Researcher: The binder covers a patch of helix and neighbouring loops on peptidyl-tRNA hydrolase from Nitrososphaeria.

The target sequence is: MSLEGDKVVMIFVVRSDIKMSKGQIAGKVADVTQYIIEECILRKYITYTTWKKFHGSRKIVLKVNSQREFYELHSKLLELSHEQSFPIKIVKDDQKIKIGDNTPIVLAFGPINRSKVEHIVAHLKLL

The starting minibinder, 89 residues long, is: GMSPVEKLLKAFGNAVTNASTDKEKRKVVKAVESMLKKMVESGAGDKDGKLSDEALKELYEAVKKAIKTAKSAQDAVQKVFELLLDALQ

How do they meet?

Modeller: The structures and binding effects here are all computed, and would need experiments to confirm them. On binder helix 1, Leu9 and Lys10 rest against target Phe54, Val16 meets target Ile46, and Thr17 sits among target Val8, Thr47 and Thr50. Binder Asn14 and Asn18 hydrogen-bond to target His55 and Asn113, respectively. From binder helix 4, Gln78, Phe81 and Leu85 cover target Lys44, Ile46, Thr49 and Lys53. This design is the baseline until another betters it.

Researcher: What do the binder replacements Thr17Gly + Ala31Arg do to the strength of the complex?

Modeller: Nothing notable, by prediction, so neither is kept. Glycine gives up threonine's packing, and its backbone hydrogen bond goes to target Gln84 instead of Lys116. Binder Gln78 also loses its bond to target Lys44. In apparent compensation, binder Arg31 on helix 2 reaches target Met1, while binder Asn14 and Asn18 gain hydrogen bonds.

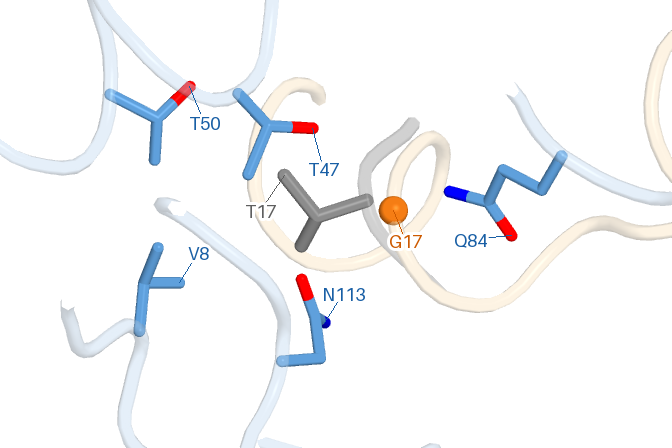
Thr17Gly with target Val8, Thr47, Thr50, Gln84 and Asn113; close-ups show old side chains gray, new ones orange and target residues blue. Each close-up shows one of several predicted models, with close polar atoms joined by dashes; a bond that most other predictions lack is treated as absent in the text.

Researcher: Would Ala15Ile + Glu82Lys strengthen the binder's grip?

Modeller: No, the predicted grip is far weaker, with no reliable placement of the binder. In the baseline, binder Ala15 has no lasting target contact and Glu82 grazes target Lys44. Isoleucine might crowd helix 1, or the new lysine might repel Lys44, but the effects cannot be separated.

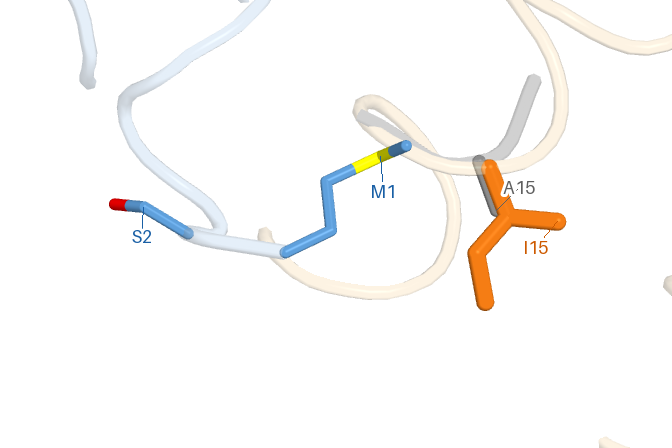
Ala15Ile with target Met1 and Ser2.

Researcher: Can I order Lys10Tyr + Gly13His without worrying about losing binding?

Modeller: No, binding is expected to drop sharply, and the bound arrangement is uncertain. Binder Gly13 lies close to target Ile46 and Thr50, where a histidine ring may not fit. Tyrosine could also disturb the contact that binder Lys10 makes with target Phe54.

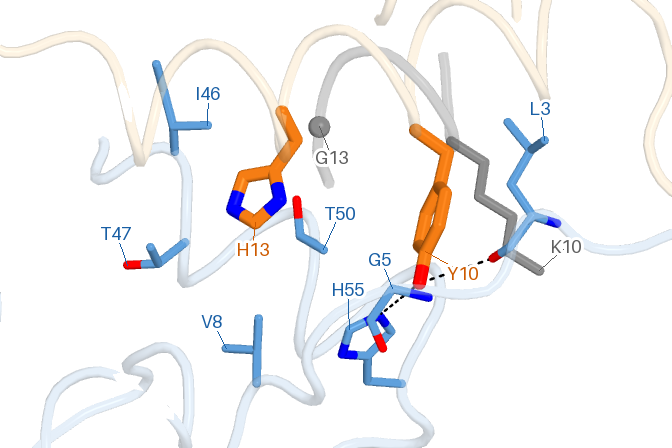
Lys10Tyr + Gly13His with target residues including Ile46, Thr50 and His55.

Researcher: Does Phe81Tyr + Leu85Ala leave binding unchanged?

Modeller: No, computed binding falls a long way, and no dependable complex emerges. Binder Phe81 normally covers target Ile46 and Thr49, and binder Leu85 covers target Thr49 and Lys53. Alanine removes nonpolar surface and tyrosine adds a hydroxyl that needs room and a partner; either could be responsible.

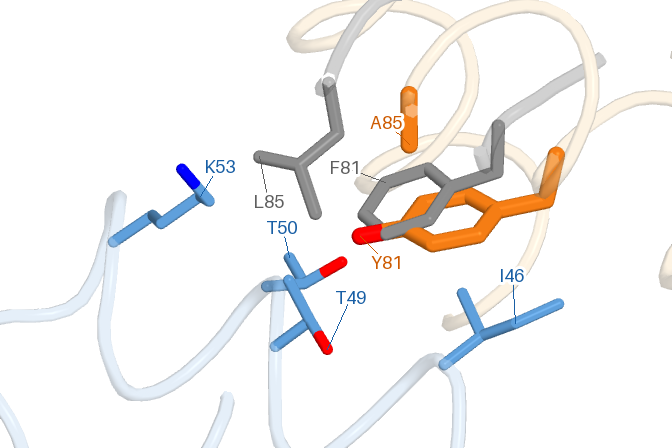
Phe81Tyr + Leu85Ala with target Ile46, Thr49, Thr50 and Lys53.

Researcher: Is it true that Lys10Glu + Thr17Lys would leave binding unaffected?

Modeller: No, predicted binding drops steeply, without a trustworthy structure to explain it. A long, charged lysine plausibly fits poorly where threonine nestles among target Val8, Thr47 and Thr50. Glutamate, meanwhile, reverses the charge beside target Phe54 and offers its ring less hydrocarbon.

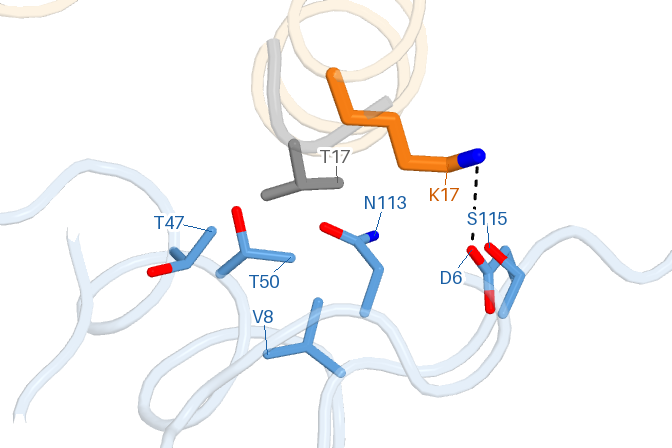
Thr17Lys with target Asp6, Val8, Thr47, Thr50, Asn113 and Ser115.

Researcher: Does Ala19Val + Leu85Thr retain less affinity than the baseline?

Modeller: Yes, it is predicted to retain less. Binder Thr85, shorter and more polar than leucine, only brushes target Thr49. In the binder loop after helix 1, Val19 loses alanine's light touch on target Lys116. Binder Thr17 and Gln78 lose packing too, suggesting that both helices loosen.

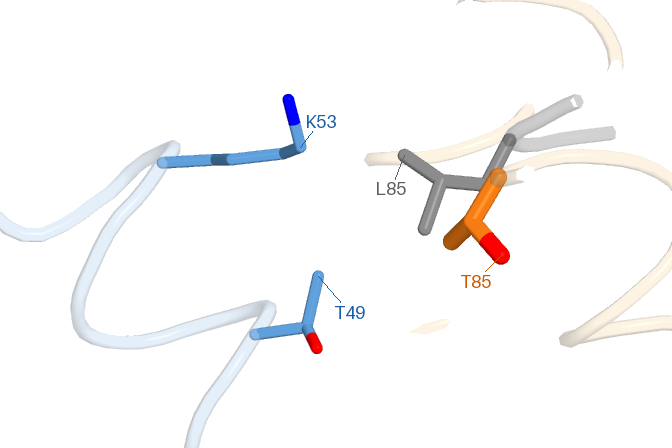
Leu85Thr with target Thr49 and Lys53.

Researcher: What does Ala11Leu + Gln78Glu do to the strength of the complex?

Modeller: It weakens the modelled complex. Binder Gln78 hydrogen-bonds to the backbone of target Lys44 and leans on Ile46, whereas glutamate merely skims Ile46. That may be because a carboxylate cannot donate a hydrogen bond as an amide can. Binder position 11 stays off the target either way. Elsewhere, binder Met2 gains contact with target Phe54, while binder Thr17 loses target Val8.

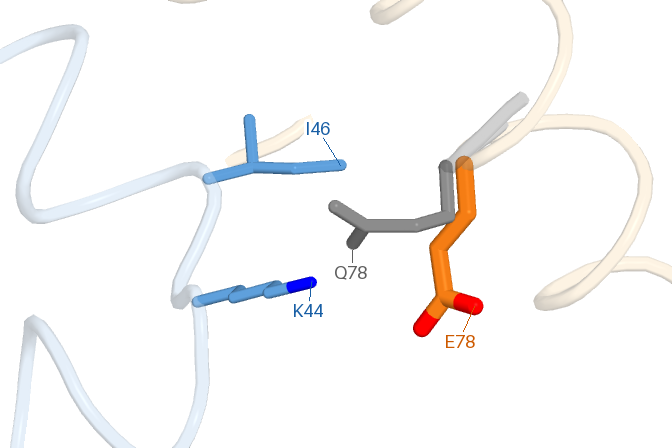
Gln78Glu with target Lys44 and Ile46.

Researcher: Would Met2His + Gln78Gly tighten the hold on the target?

Modeller: No, the computed hold is much weaker, and the binder's position is unresolved. Binder Met2 only grazes target Phe54, so I suspect glycine more: it removes the side chain that engages target Lys44 and Ile46, and tends to destabilize helices. The pair cannot prove that.

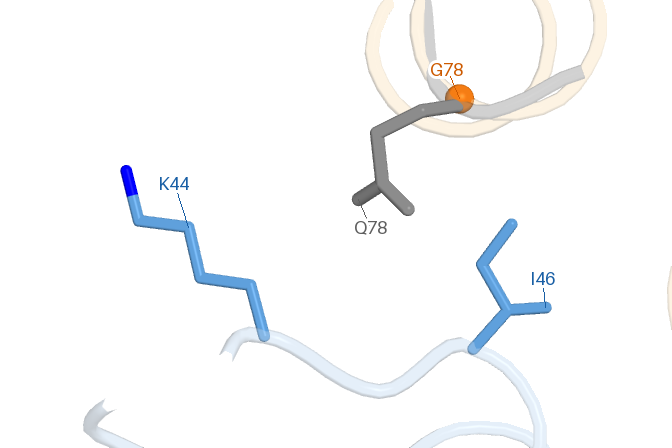
Gln78Gly with target Lys44 and Ile46.

Researcher: Can I order Thr17Ala + Ser34Ala without fear of losing binding?

Modeller: Yes, binding is predicted to improve, and this becomes the baseline. Binder Ala17 keeps the backbone hydrogen bond to target Lys116 but sheds threonine's packing, while binder position 34 on helix 2 makes no steady contact before or after. The contacts therefore don't explain the gain. Alanine favors helices, so either replacement might steady the fold.

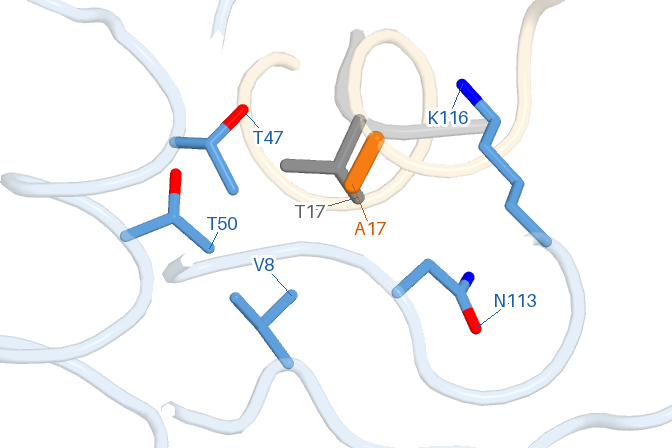
Thr17Ala with target Val8, Thr47, Thr50, Asn113 and Lys116.

Researcher: Does Ala19Leu + Glu82Phe leave binding unchanged?

Modeller: No, modelled binding goes down. Binder Phe82 lies against target Lys44 more fully than glutamate does. However, binder Ala19 has a backbone hydrogen bond to target Lys116 in this baseline, which leucine loses, and binder Asn18 lets go of target Asn113. Those losses seem to outweigh the added packing.

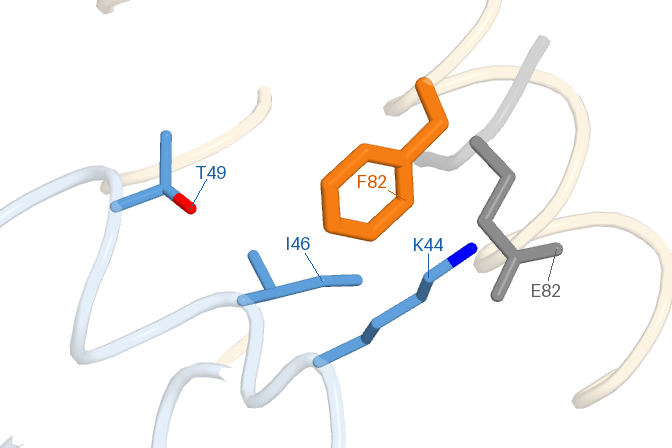
Glu82Phe with target Lys44, Ile46 and Thr49.

Researcher: Is it true that Lys10Arg + Leu85Phe would leave binding unaffected?

Modeller: No, it is expected to drop. Binder Arg10 stays against target Phe54 and adds a salt bridge to target Glu4. Binder Phe85 presses on target Thr49, which the baseline's leucine only brushes, and binder Met2 reaches target Phe54. These all look like gains, so the contacts leave the decline unexplained.

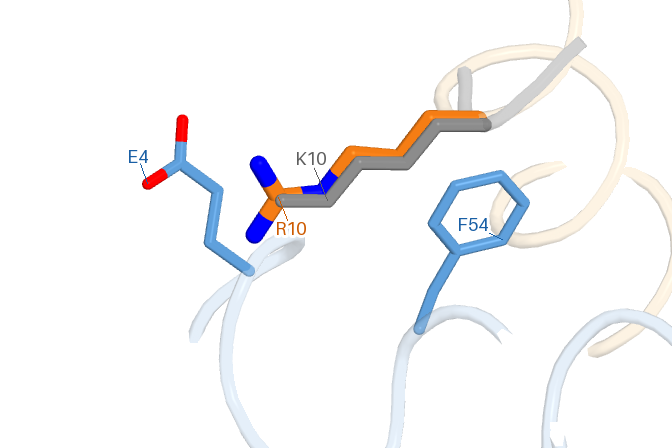
Lys10Arg with target Glu4 and Phe54.

Researcher: Does Ser20Phe + Glu82Gln retain less affinity than the baseline?

Modeller: Yes, far less by prediction, with no convincing bound arrangement. Binder Ser20 sits in a loop at the edge of target Gln84 and Lys116, polar surroundings that may not suit a large aromatic ring. Glutamine also removes a negative charge near target Lys44.

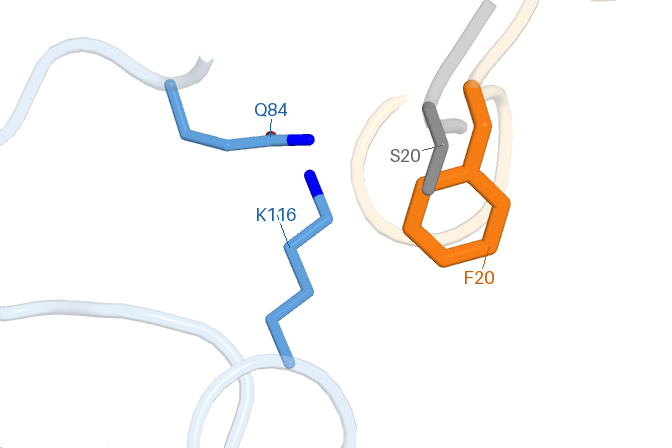
Ser20Phe with target Gln84 and Lys116.

Researcher: What does Asp53Asn + Phe81His do to the strength of the complex?

Modeller: It greatly strengthens the predicted complex, and both replacements join the baseline. Binder His81 preserves phenylalanine's packing on target Ile46 and Thr49, while adding hydrogen bonds to target Thr49 and the Lys44 backbone. A polar ring seems to suit this partly polar patch. Binder Leu9 and Phe12 gain packing on target Thr49 and Ile46, respectively, and the binder's Ala17 backbone bonds to target Asn113, although binder Gln78 slips off Ile46. Binder position 53, on helix 3, stays clear of the target, so histidine is the likelier cause, though no design isolates it.

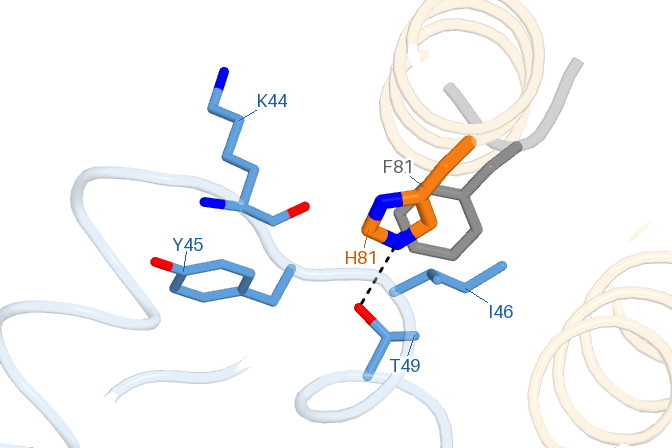
Phe81His with target Lys44, Tyr45, Ile46 and Thr49.

Researcher: Would Ser20Asp + Ala62Lys strengthen the grip?

Modeller: No, computed binding stays roughly where it is, and the baseline stands. Like serine, binder Asp20 only skirts target Gln84 and Lys116, forming no salt bridge despite its charge. Binder position 62, on helix 3, has no steady target contact with either side chain.

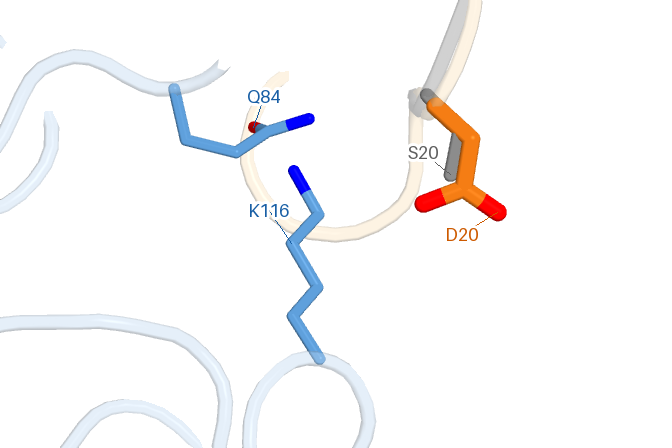
Ser20Asp with target Gln84 and Lys116.

Researcher: Can I order Ser20Asp + Glu58Lys without worrying about losing binding?

Modeller: Yes, predicted binding holds steady, though with no gain to carry forward. Binder Asp20 makes the same glancing contacts, and position 58 on binder helix 3 remains off the interface, which may be why its charge reversal is tolerated.

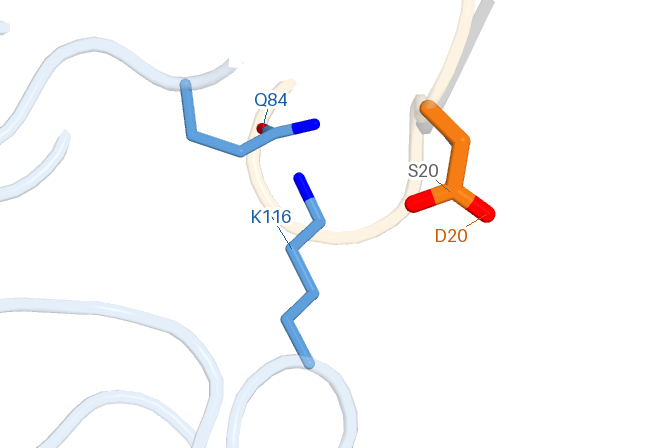
Ser20Asp in this design, with target Gln84 and Lys116.

Researcher: Does Ala19Pro + Gln74Leu leave binding unchanged?

Modeller: No, modelled binding falls sharply. Binder Pro19 loses the backbone hydrogen bond to target Lys116, and binder Leu74 loses glutamine's faint contact with target Ser85. Binder Leu9, Asn14 and Ala17 also let go of target Thr49, His55 and Asn113, respectively. Proline constrains the backbone, but valine and leucine lose contact here too, so this loop position may simply need a small residue.

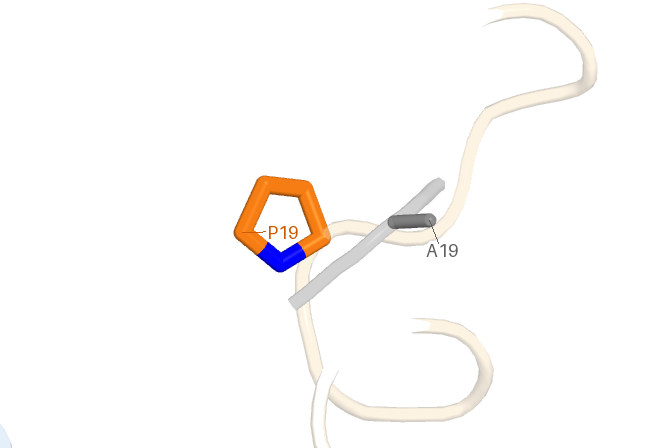
Ala19Pro, with the old binder laid onto the new pose and no target residue near enough to draw.

Researcher: Is it true that Glu6Arg + Leu9Lys would leave binding unaffected?

Modeller: No, a large drop is predicted, and the binder cannot be placed reliably. Binder Leu9 rests on target Thr49, and binder Glu6 grazes target Phe54. The replacements may sacrifice nonpolar packing while bringing unwelcome positive charge near target Lys53.

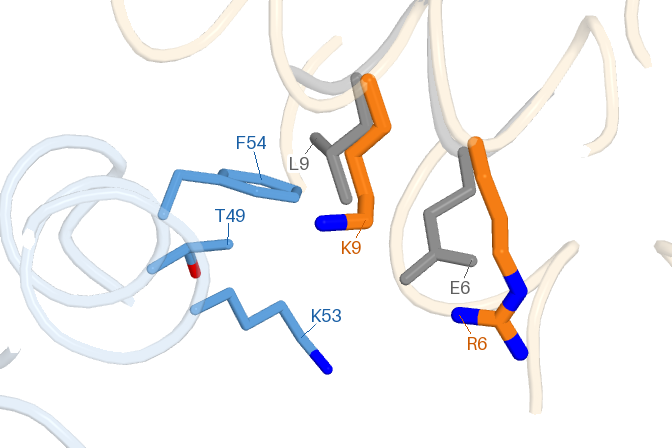
Glu6Arg + Leu9Lys laid onto the earlier design's pose, with target Thr49, Lys53 and Phe54.

Researcher: Which design comes out best overall?

Modeller: The one carrying Thr17Ala + Ser34Ala + Asp53Asn + Phe81His. It is predicted to bind far better than the starting design, and its interface is modelled with confidence.

Its sequence is: GMSPVEKLLKAFGNAVANASTDKEKRKVVKAVEAMLKKMVESGAGDKDGKLSNEALKELYEAVKKAIKTAKSAQDAVQKVHELLLDALQ

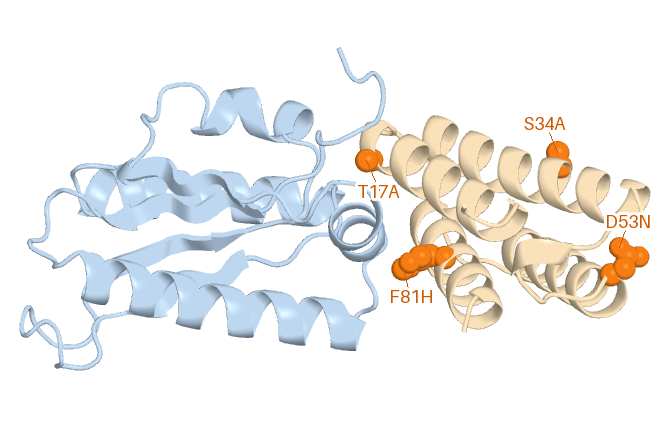
The final complex, with the target pale blue, the binder pale orange and side chains that differ from the start as orange spheres.

Researcher: So what does this target want from a binder?

Modeller: The predictions favor nonpolar packing around target Ile46 and Thr49, bordered by hydrogen bonds. On binder helix 4, that means histidine at 81, which both packs and bonds, and glutamine at 78, whose amide reaches the backbone of target Arg43 and Lys44. Binder Glu82, lying against target Lys44, and binder Leu85 are best retained.

On binder helix 1, they favor hydrophobic Leu9, Phe12 and Val16, with Lys10 against target Phe54 and the amides of Asn14 and Asn18 bonding to target His55 and Asn113. Small residues suit binder positions 13, 17 and 19: glycine at the first, and alanines whose backbones engage target Lys116 at the others.

They disfavor designs with bulk at those small positions or at binder position 20, charge at 9 or 78, or a shortened side chain at 78 or 85, while charge changes on binder helix 3 appear tolerated. Because the replacements come in pairs, each single-position preference remains an inference.